Researcher: What surface does this minibinder cover on its target, a Knr4/Smi1-like domain-containing protein?

Target: MNRELYNRINIFFSKEENQIFRGNPVSDEEIDKAQKELHVKFIQDYIDFLKNFGGSYVGVPIYGFNNSEMLSSQTVVDITNEFRENYKQDNRCPIIQESYVISITGSGDPVMVIPSGEILIFYHDSDSQEIYSQSFSELIEKNL

Starting binder: MTDEEKIEVLIHRVRRARKYLRDNPGMDESLRAMLRDAIQSSYDELMAIMGGAALGVIEELLQ

Computed backbone of the complex, before any changes:
Amino acid sequence: MNRELYNRINIFFSKEENQIFRGNPVSDEEIDKAQKELHVKFIQDYIDFLKNFGGSYVGVPIYGFNNSEMLSSQTVVDITNEFRENYKQDNRCPIIQESYVISITGSGDPVMVIPSGEILIFYHDSDSQEIYSQSFSELIEKNL
Amino acid sequence: MTDEEKIEVLIHRVRRARKYLRDNPGMDESLRAMLRDAIQSSYDELMAIMGGAALGVIEELLQ
Repeated sequence: MNRELYNRINIFFSKEENQIFRGNPVSDEEIDKAQKELHVKFIQDYIDFLKNFGGSYVGVPIYGFNNSEMLSSQTVVDITNEFRENYKQDNRCPIIQESYVISITGSGDPVMVIPSGEILIFYHDSDSQEIYSQSFSELIEKNL
Repeated sequence: MTDEEKIEVLIHRVRRARKYLRDNPGMDESLRAMLRDAIQSSYDELMAIMGGAALGVIEELLQ
């Protein structure tokens, strides 16, 4: 994770009103287990985010582990498996089977990291999809 | 964590989330929905710990 973005996230959480959005650091063991269970490799920027902040709201909800109490208690494993299962039945968004879901929009659309490391959104009401961000860092920068 | 400690954490969570909602009326809808869900989840946990006794606590928090 680049130093400037890390500093912006820390400034965001340094404000008393934003402390409710911060999760707790995630261990390497938890990250390794999640990767094995989902059959994916997490990108380093997401690993760094989890190890420093856990699942947190940073202008956009980022699910992981040890999530902020203001986020759902669902882990990235829970959310990813739920979407994979629901979408497999109708062969919707096939790339999700090789991806991991790190956010959900207010409309219920999954936002996922695909194997290239790009951030993809799948719009469940039209079954369309698009690259939302080129990277995890860009996703946060756009919303922070 | 004892049940009493869990209850205090849940009450504090609700108070902080409701304060944020009140203080930030212009927030985007996805954040608003997230905070409302956190509040509801906290009420559900209070009910799980306290049963019917939670209703008085929840009513006071809605003030």

Modeller: It covers a patch of helices and loops bearing aromatic, aliphatic and acidic side chains. Every structure and binding effect here is computed, not measured.

Researcher: Binder Ala38, in helix 2, touches target Met70. Does glutamate in place of Ala38 diminish predicted binding?

Modeller: Yes, it does. No reliable pose emerges, but a charge probably sits poorly against nonpolar methionine.

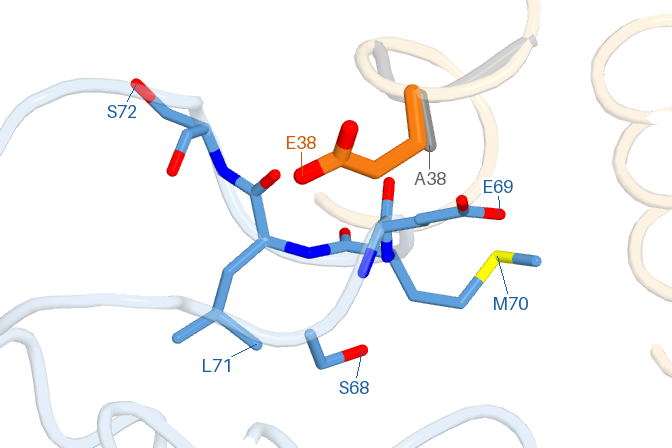
Glutamate in place of Ala38, overlaid on the parent pose near target Met70, with the old side chain gray, the new orange and target residues blue. Each close-up shows one of several predicted models, with close polar atoms joined by dashes; the text follows the consensus of the predictions, so the two can differ.

Researcher: In helix 1, Arg13 forms a salt bridge with target Glu69, and both it and Ala17 touch target Met70. Is methionine in place of Arg13, with leucine in place of Ala17, an upgrade?

Modeller: No, a large predicted downgrade, with no dependable pose. Lost charge pairing or crowding could be responsible.

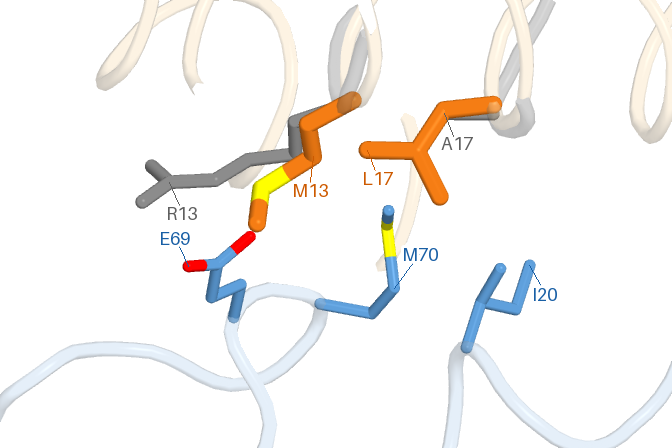
Binder Met13 and Leu17, overlaid on the parent pose near target Glu69 and Met70.

Researcher: Tyr20, in helix 1, lies against target Glu17, Ile20 and Phe21. Does phenylalanine in place of Tyr20 make a weaker binder?

Modeller: Yes, weaker in the predictions. The pose is uncertain, though the missing hydroxyl may suit this partly polar spot.

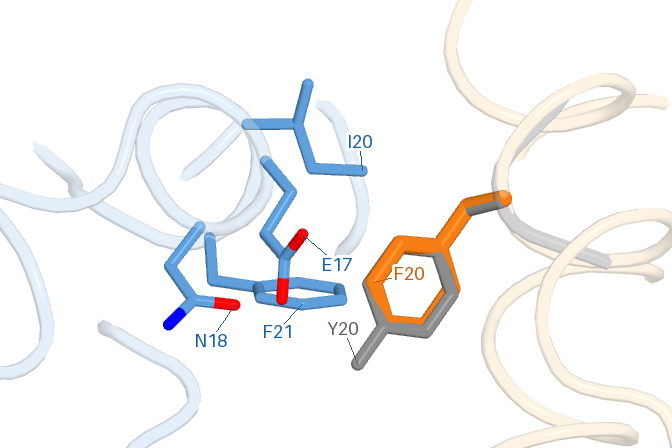
Phenylalanine in place of Tyr20, overlaid on the parent pose near target Glu17 and Phe21.

Researcher: Arg13 pairs with target Glu69, while nearby Arg16 touches target Ile20. Is binding diminished with threonine in place of Arg13 and methionine in place of Arg16?

Modeller: Yes, predicted binding falls sharply, and the binder cannot be placed confidently. Removing two positive charges near a glutamate may explain it.

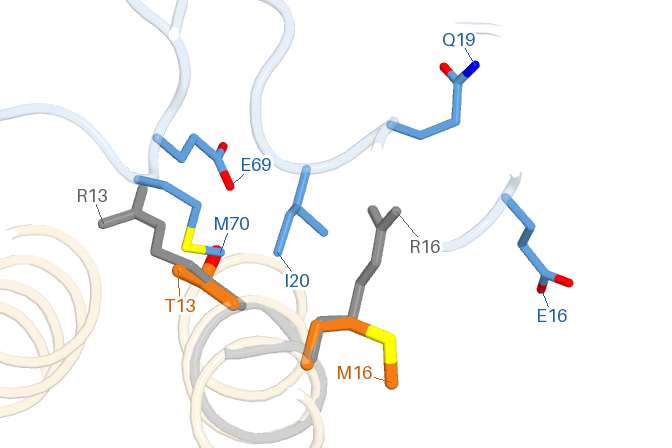
Binder Thr13 and Met16, overlaid on the parent pose near target Ile20 and Glu69.

Researcher: Met34, in helix 2, meets target Phe21, Tyr57, Met70 and Leu71. Is phenylalanine in place of Met34 an upgrade?

Modeller: Yes, a predicted upgrade, and it becomes the parent sequence. The ring keeps those partners and adds target Pro61, probably filling this hydrophobic patch better. Binder Arg13 and Tyr20 gain hydrogen bonds, while Ala17, Leu35 and Ala38 lose their packing against target Met70.

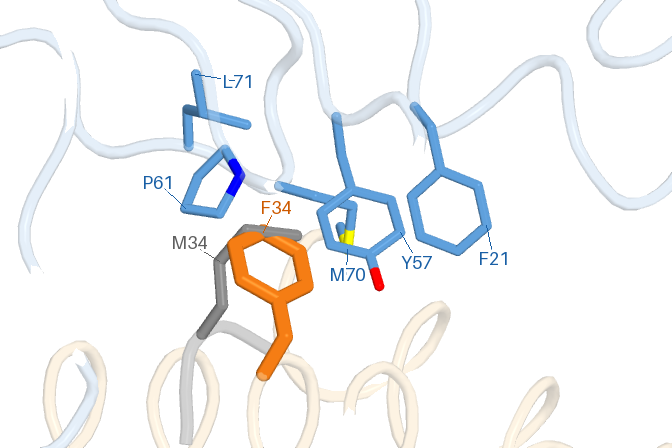
Phenylalanine in place of Met34, with target Phe21, Tyr57 and Met70.

Researcher: Arg13 now hydrogen-bonds to target Glu69's backbone, and Ala17 grazes target Met70. Would lysine in place of Arg13, with isoleucine in place of Ala17, weaken binding?

Modeller: Yes, it is predicted to. Ile17 rests on Met70, but Lys13 only brushes the target, and binder Phe34 loses target Phe21 and Met70. Lysine may be a poor substitute, or isoleucine may shift the helices.

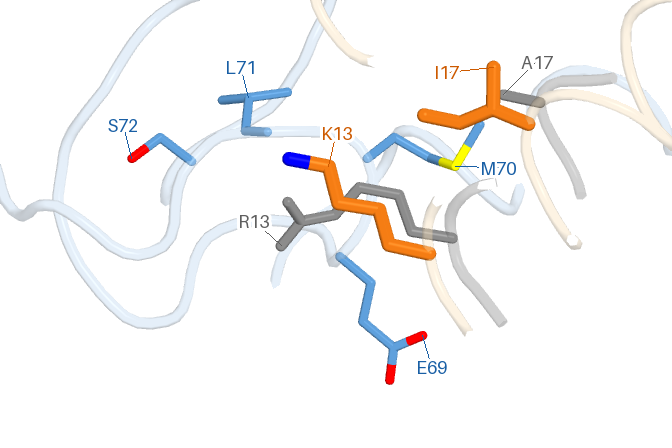
Binder Lys13 and Ile17, with target Glu69 and Met70.

Researcher: At those same contacts, is binding diminished by lysine in place of Arg13 and glycine in place of Ala17?

Modeller: Yes, greatly, according to the predictions, which give no trustworthy pose. Glycine may destabilize helix 1, adding to any cost of losing arginine.

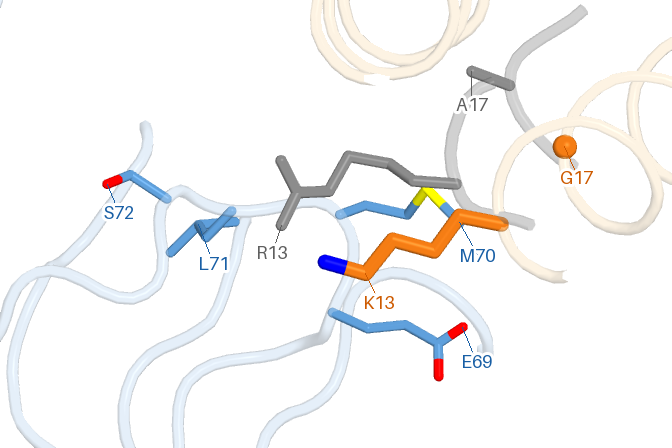
Binder Lys13 and Gly17, with target Glu69 and Met70.

Researcher: Arg16 touches target Ile20 and pairs with Glu69; Leu31, in binder helix 2, touches target Phe21 and Tyr57. Is lysine in place of Arg16, with tyrosine in place of Leu31, an upgrade?

Modeller: Yes, a large predicted upgrade, and both join the parent sequence. Lys16 keeps the salt bridge. Tyr31 additionally reaches target Phe12, Val58 and Gly59, hydrogen-bonding to Gly59's backbone. Binder Asn24, Met27 and Leu35 gain contacts too. The ring's reach plausibly helps, but neither mutation can be credited alone.

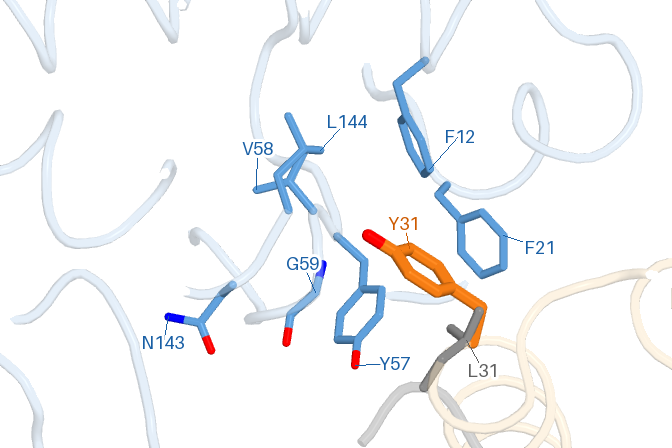
Tyrosine in place of Leu31, with target Phe12, Phe21 and Gly59.

Researcher: Phe34 sits against target Phe21, Tyr57, Met70 and Leu71. Does methionine in place of Phe34 make this binder weaker?

Modeller: Yes, weaker as modelled. Methionine touches the same residues, so the ring's advantage may lie in its shape and rigidity.

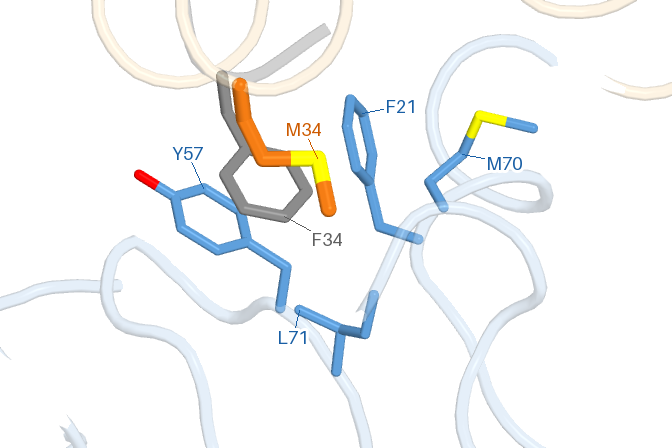
Methionine in place of Phe34, with target Phe21, Tyr57 and Met70.

Researcher: Loop residue Met27 touches target Phe21, and Tyr31 bonds to target Gly59. Is binding diminished with serine in place of Met27 and leucine in place of Tyr31?

Modeller: No, predicted binding is about the same, and the parent sequence stays. Ser27 makes no lasting contact. Leu31 keeps the aromatic partners and hydrogen-bonds through its backbone to target Tyr57, while binder Tyr20 regains target Asn18 and Phe21. These gains may compensate, so tyrosine seems not to be essential at 31.

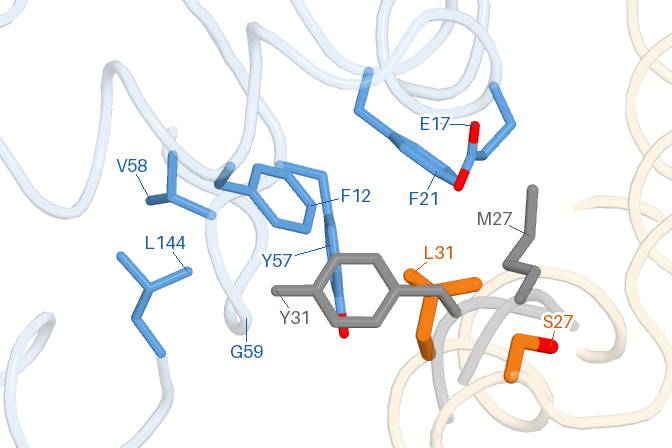
Binder Ser27 and Leu31, with target Phe12, Phe21 and Tyr57.

Researcher: Phe34 spans the target's aromatics and its Met70 loop. Is isoleucine in place of Phe34 an upgrade?

Modeller: No, a steep predicted downgrade. Isoleucine keeps target Phe21 and Tyr57 but loses Met70 and Leu71, probably being too short to bridge both sides.

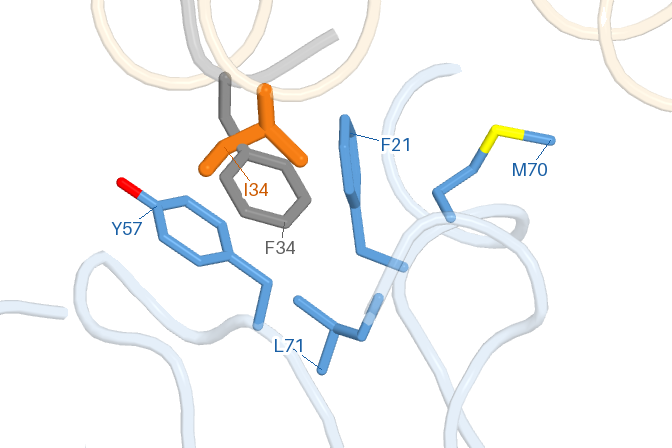
Isoleucine in place of Phe34, with target Phe21, Met70 and Leu71.

Researcher: Ile7, in helix 1, has no stable target contact. Would valine in place of Ile7 weaken binding?

Modeller: Not weaker, just about equivalent in the predictions, so it is not kept. Valine also stays clear of the target, which probably explains why.

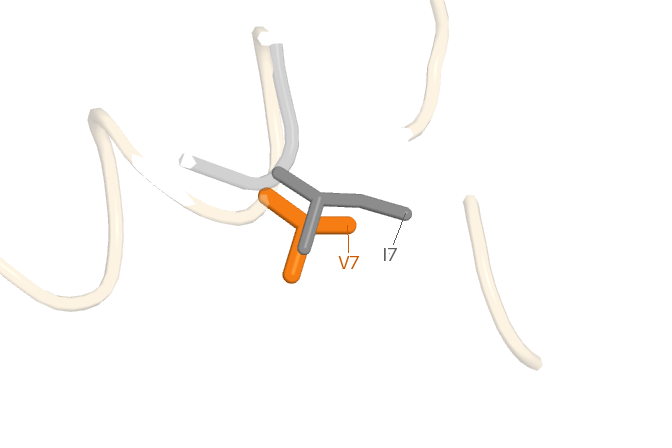
Valine in place of Ile7, with no target residue close enough to draw.

Researcher: Binder Val57, in helix 3, also lacks a regular target partner. Does isoleucine in place of Val57 diminish binding?

Modeller: No, computed binding is essentially undiminished, and the parent sequence stands. The extra carbon adds no contact and seems tolerated.

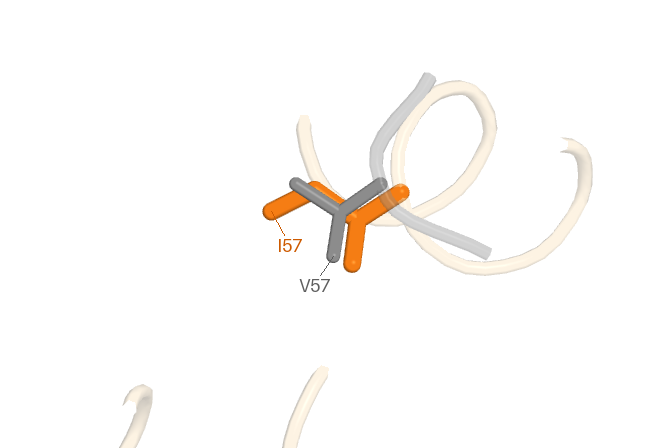
Isoleucine in place of Val57, with no target residue nearby.

Researcher: Leu35, in helix 2, nestles against target Ile20, Phe21 and Met70. Is isoleucine in place of Leu35 an upgrade?

Modeller: No, a large predicted downgrade. Ile35 loses Ile20, and binder Tyr31 loses target Val58 and its bond to Gly59. Branching nearer the backbone may disturb how helix 2 sits.

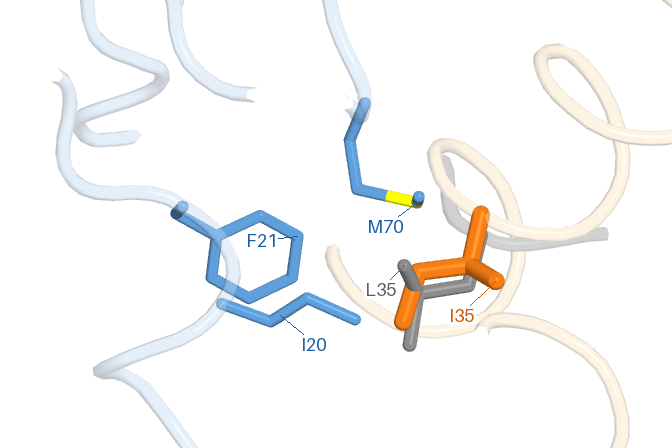
Isoleucine in place of Leu35, with target Ile20, Phe21 and Met70.

Researcher: Asn24, in the binder's loop, touches target Glu17. I wonder whether glutamine in place of Asn24 makes a weaker binder.

Modeller: Not weaker; predicted stronger, in fact, and it joins the parent sequence. Gln24 reaches target Glu16 as well as Glu17, and binder Met27 also gains Glu17. The longer amide probably suits this acidic edge.

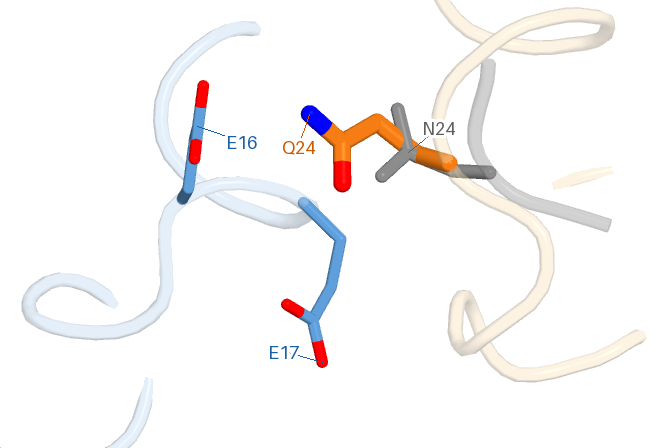
Glutamine in place of Asn24, with target Glu16 and Glu17.

Researcher: Glu29, in helix 2, makes no persistent contact, while Tyr31 lies among the target's aromatics. Is binding diminished with proline in place of Glu29 and arginine in place of Tyr31?

Modeller: Yes, predicted binding drops steeply. Pro29 has no partner either. Arg31 keeps target Phe12 and Phe21 and bonds to Asn18, but loses Tyr57, Val58 and Gly59. Both leaving that loop and straining the helix could contribute.

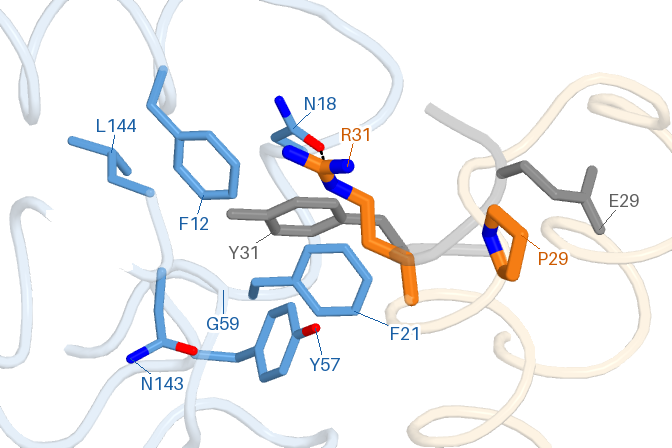
Binder Pro29 and Arg31, with target Phe12, Asn18 and Phe21.

Researcher: Tyr31 holds that target loop, whereas Leu62, in helix 3, has no consistent contact. Is arginine in place of Tyr31, with glutamate in place of Leu62, an upgrade?

Modeller: No, a severe predicted downgrade. Arg31 forms a salt bridge with target Glu17 but again loses the loop. Glu62 stays off the target, so arginine is the likelier cause, though it is not isolated.

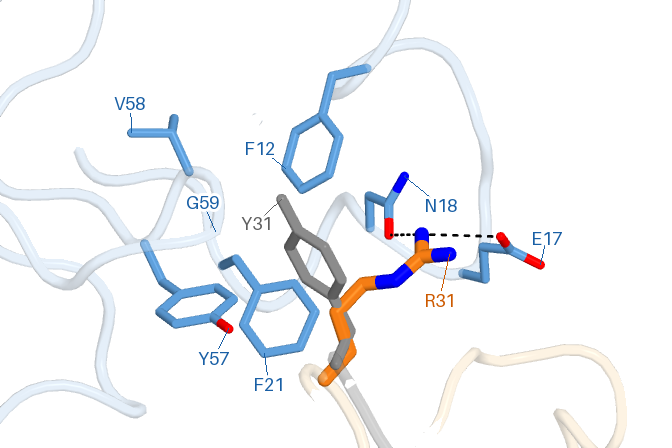
Arginine in place of Tyr31, with target Glu17, Asn18 and Tyr57.

Researcher: Does proline in place of Glu29 alone, at that noncontacting position, make a weaker binder?

Modeller: Yes, predicted weaker, though less so than when paired with Arg31. The contacts do not explain it; proline may distort helix 2.

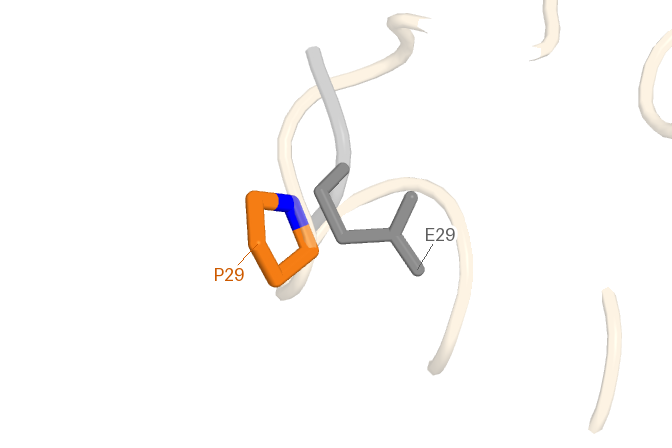
Proline in place of Glu29, with no target residue nearby.

Researcher: Which variant is best overall?

Modeller: The one carrying Lys16, Gln24, Tyr31 and Phe34. Its predicted binding is far better than the starting binder's, and its interface is modelled with confidence.

Final binder: MTDEEKIEVLIHRVRKARKYLRDQPGMDESYRAFLRDAIQSSYDELMAIMGGAALGVIEELLQ

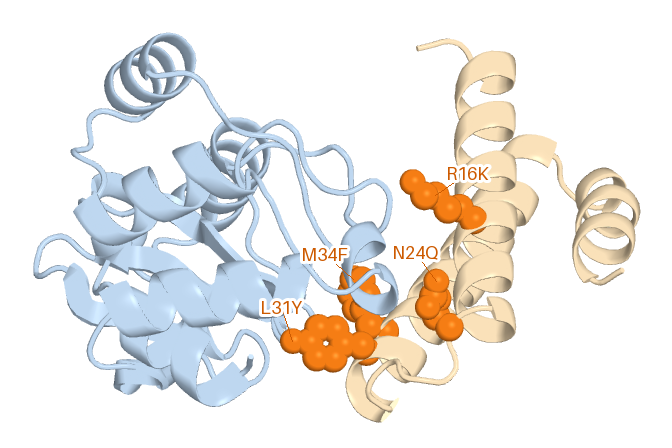
The final complex, target pale blue and binder pale orange, with side chains that differ from the start as orange spheres.

Researcher: What does this target want from a binder?

Modeller: The predictions favor a hydrophobic face on helix 2: phenylalanine at 34 spanning target Phe21, Tyr57, Met70 and Leu71, and leucine at 35 reaching target Ile20. Tyrosine at 31 engages the target's Gly59 loop, although leucine does about as well alongside binder Ser27.

Around that face, they favor Arg13 and a positive side chain at 16, which join binder His12 around target Glu69, with Tyr20 and Gln24 beside target Glu17. They disfavor isoleucine at 34 or 35, phenylalanine at 20, glutamate at 38 and proline at 29. Variants that replace Arg13, alter Ala17 or introduce Arg31 also fare poorly, although each carries a second mutation.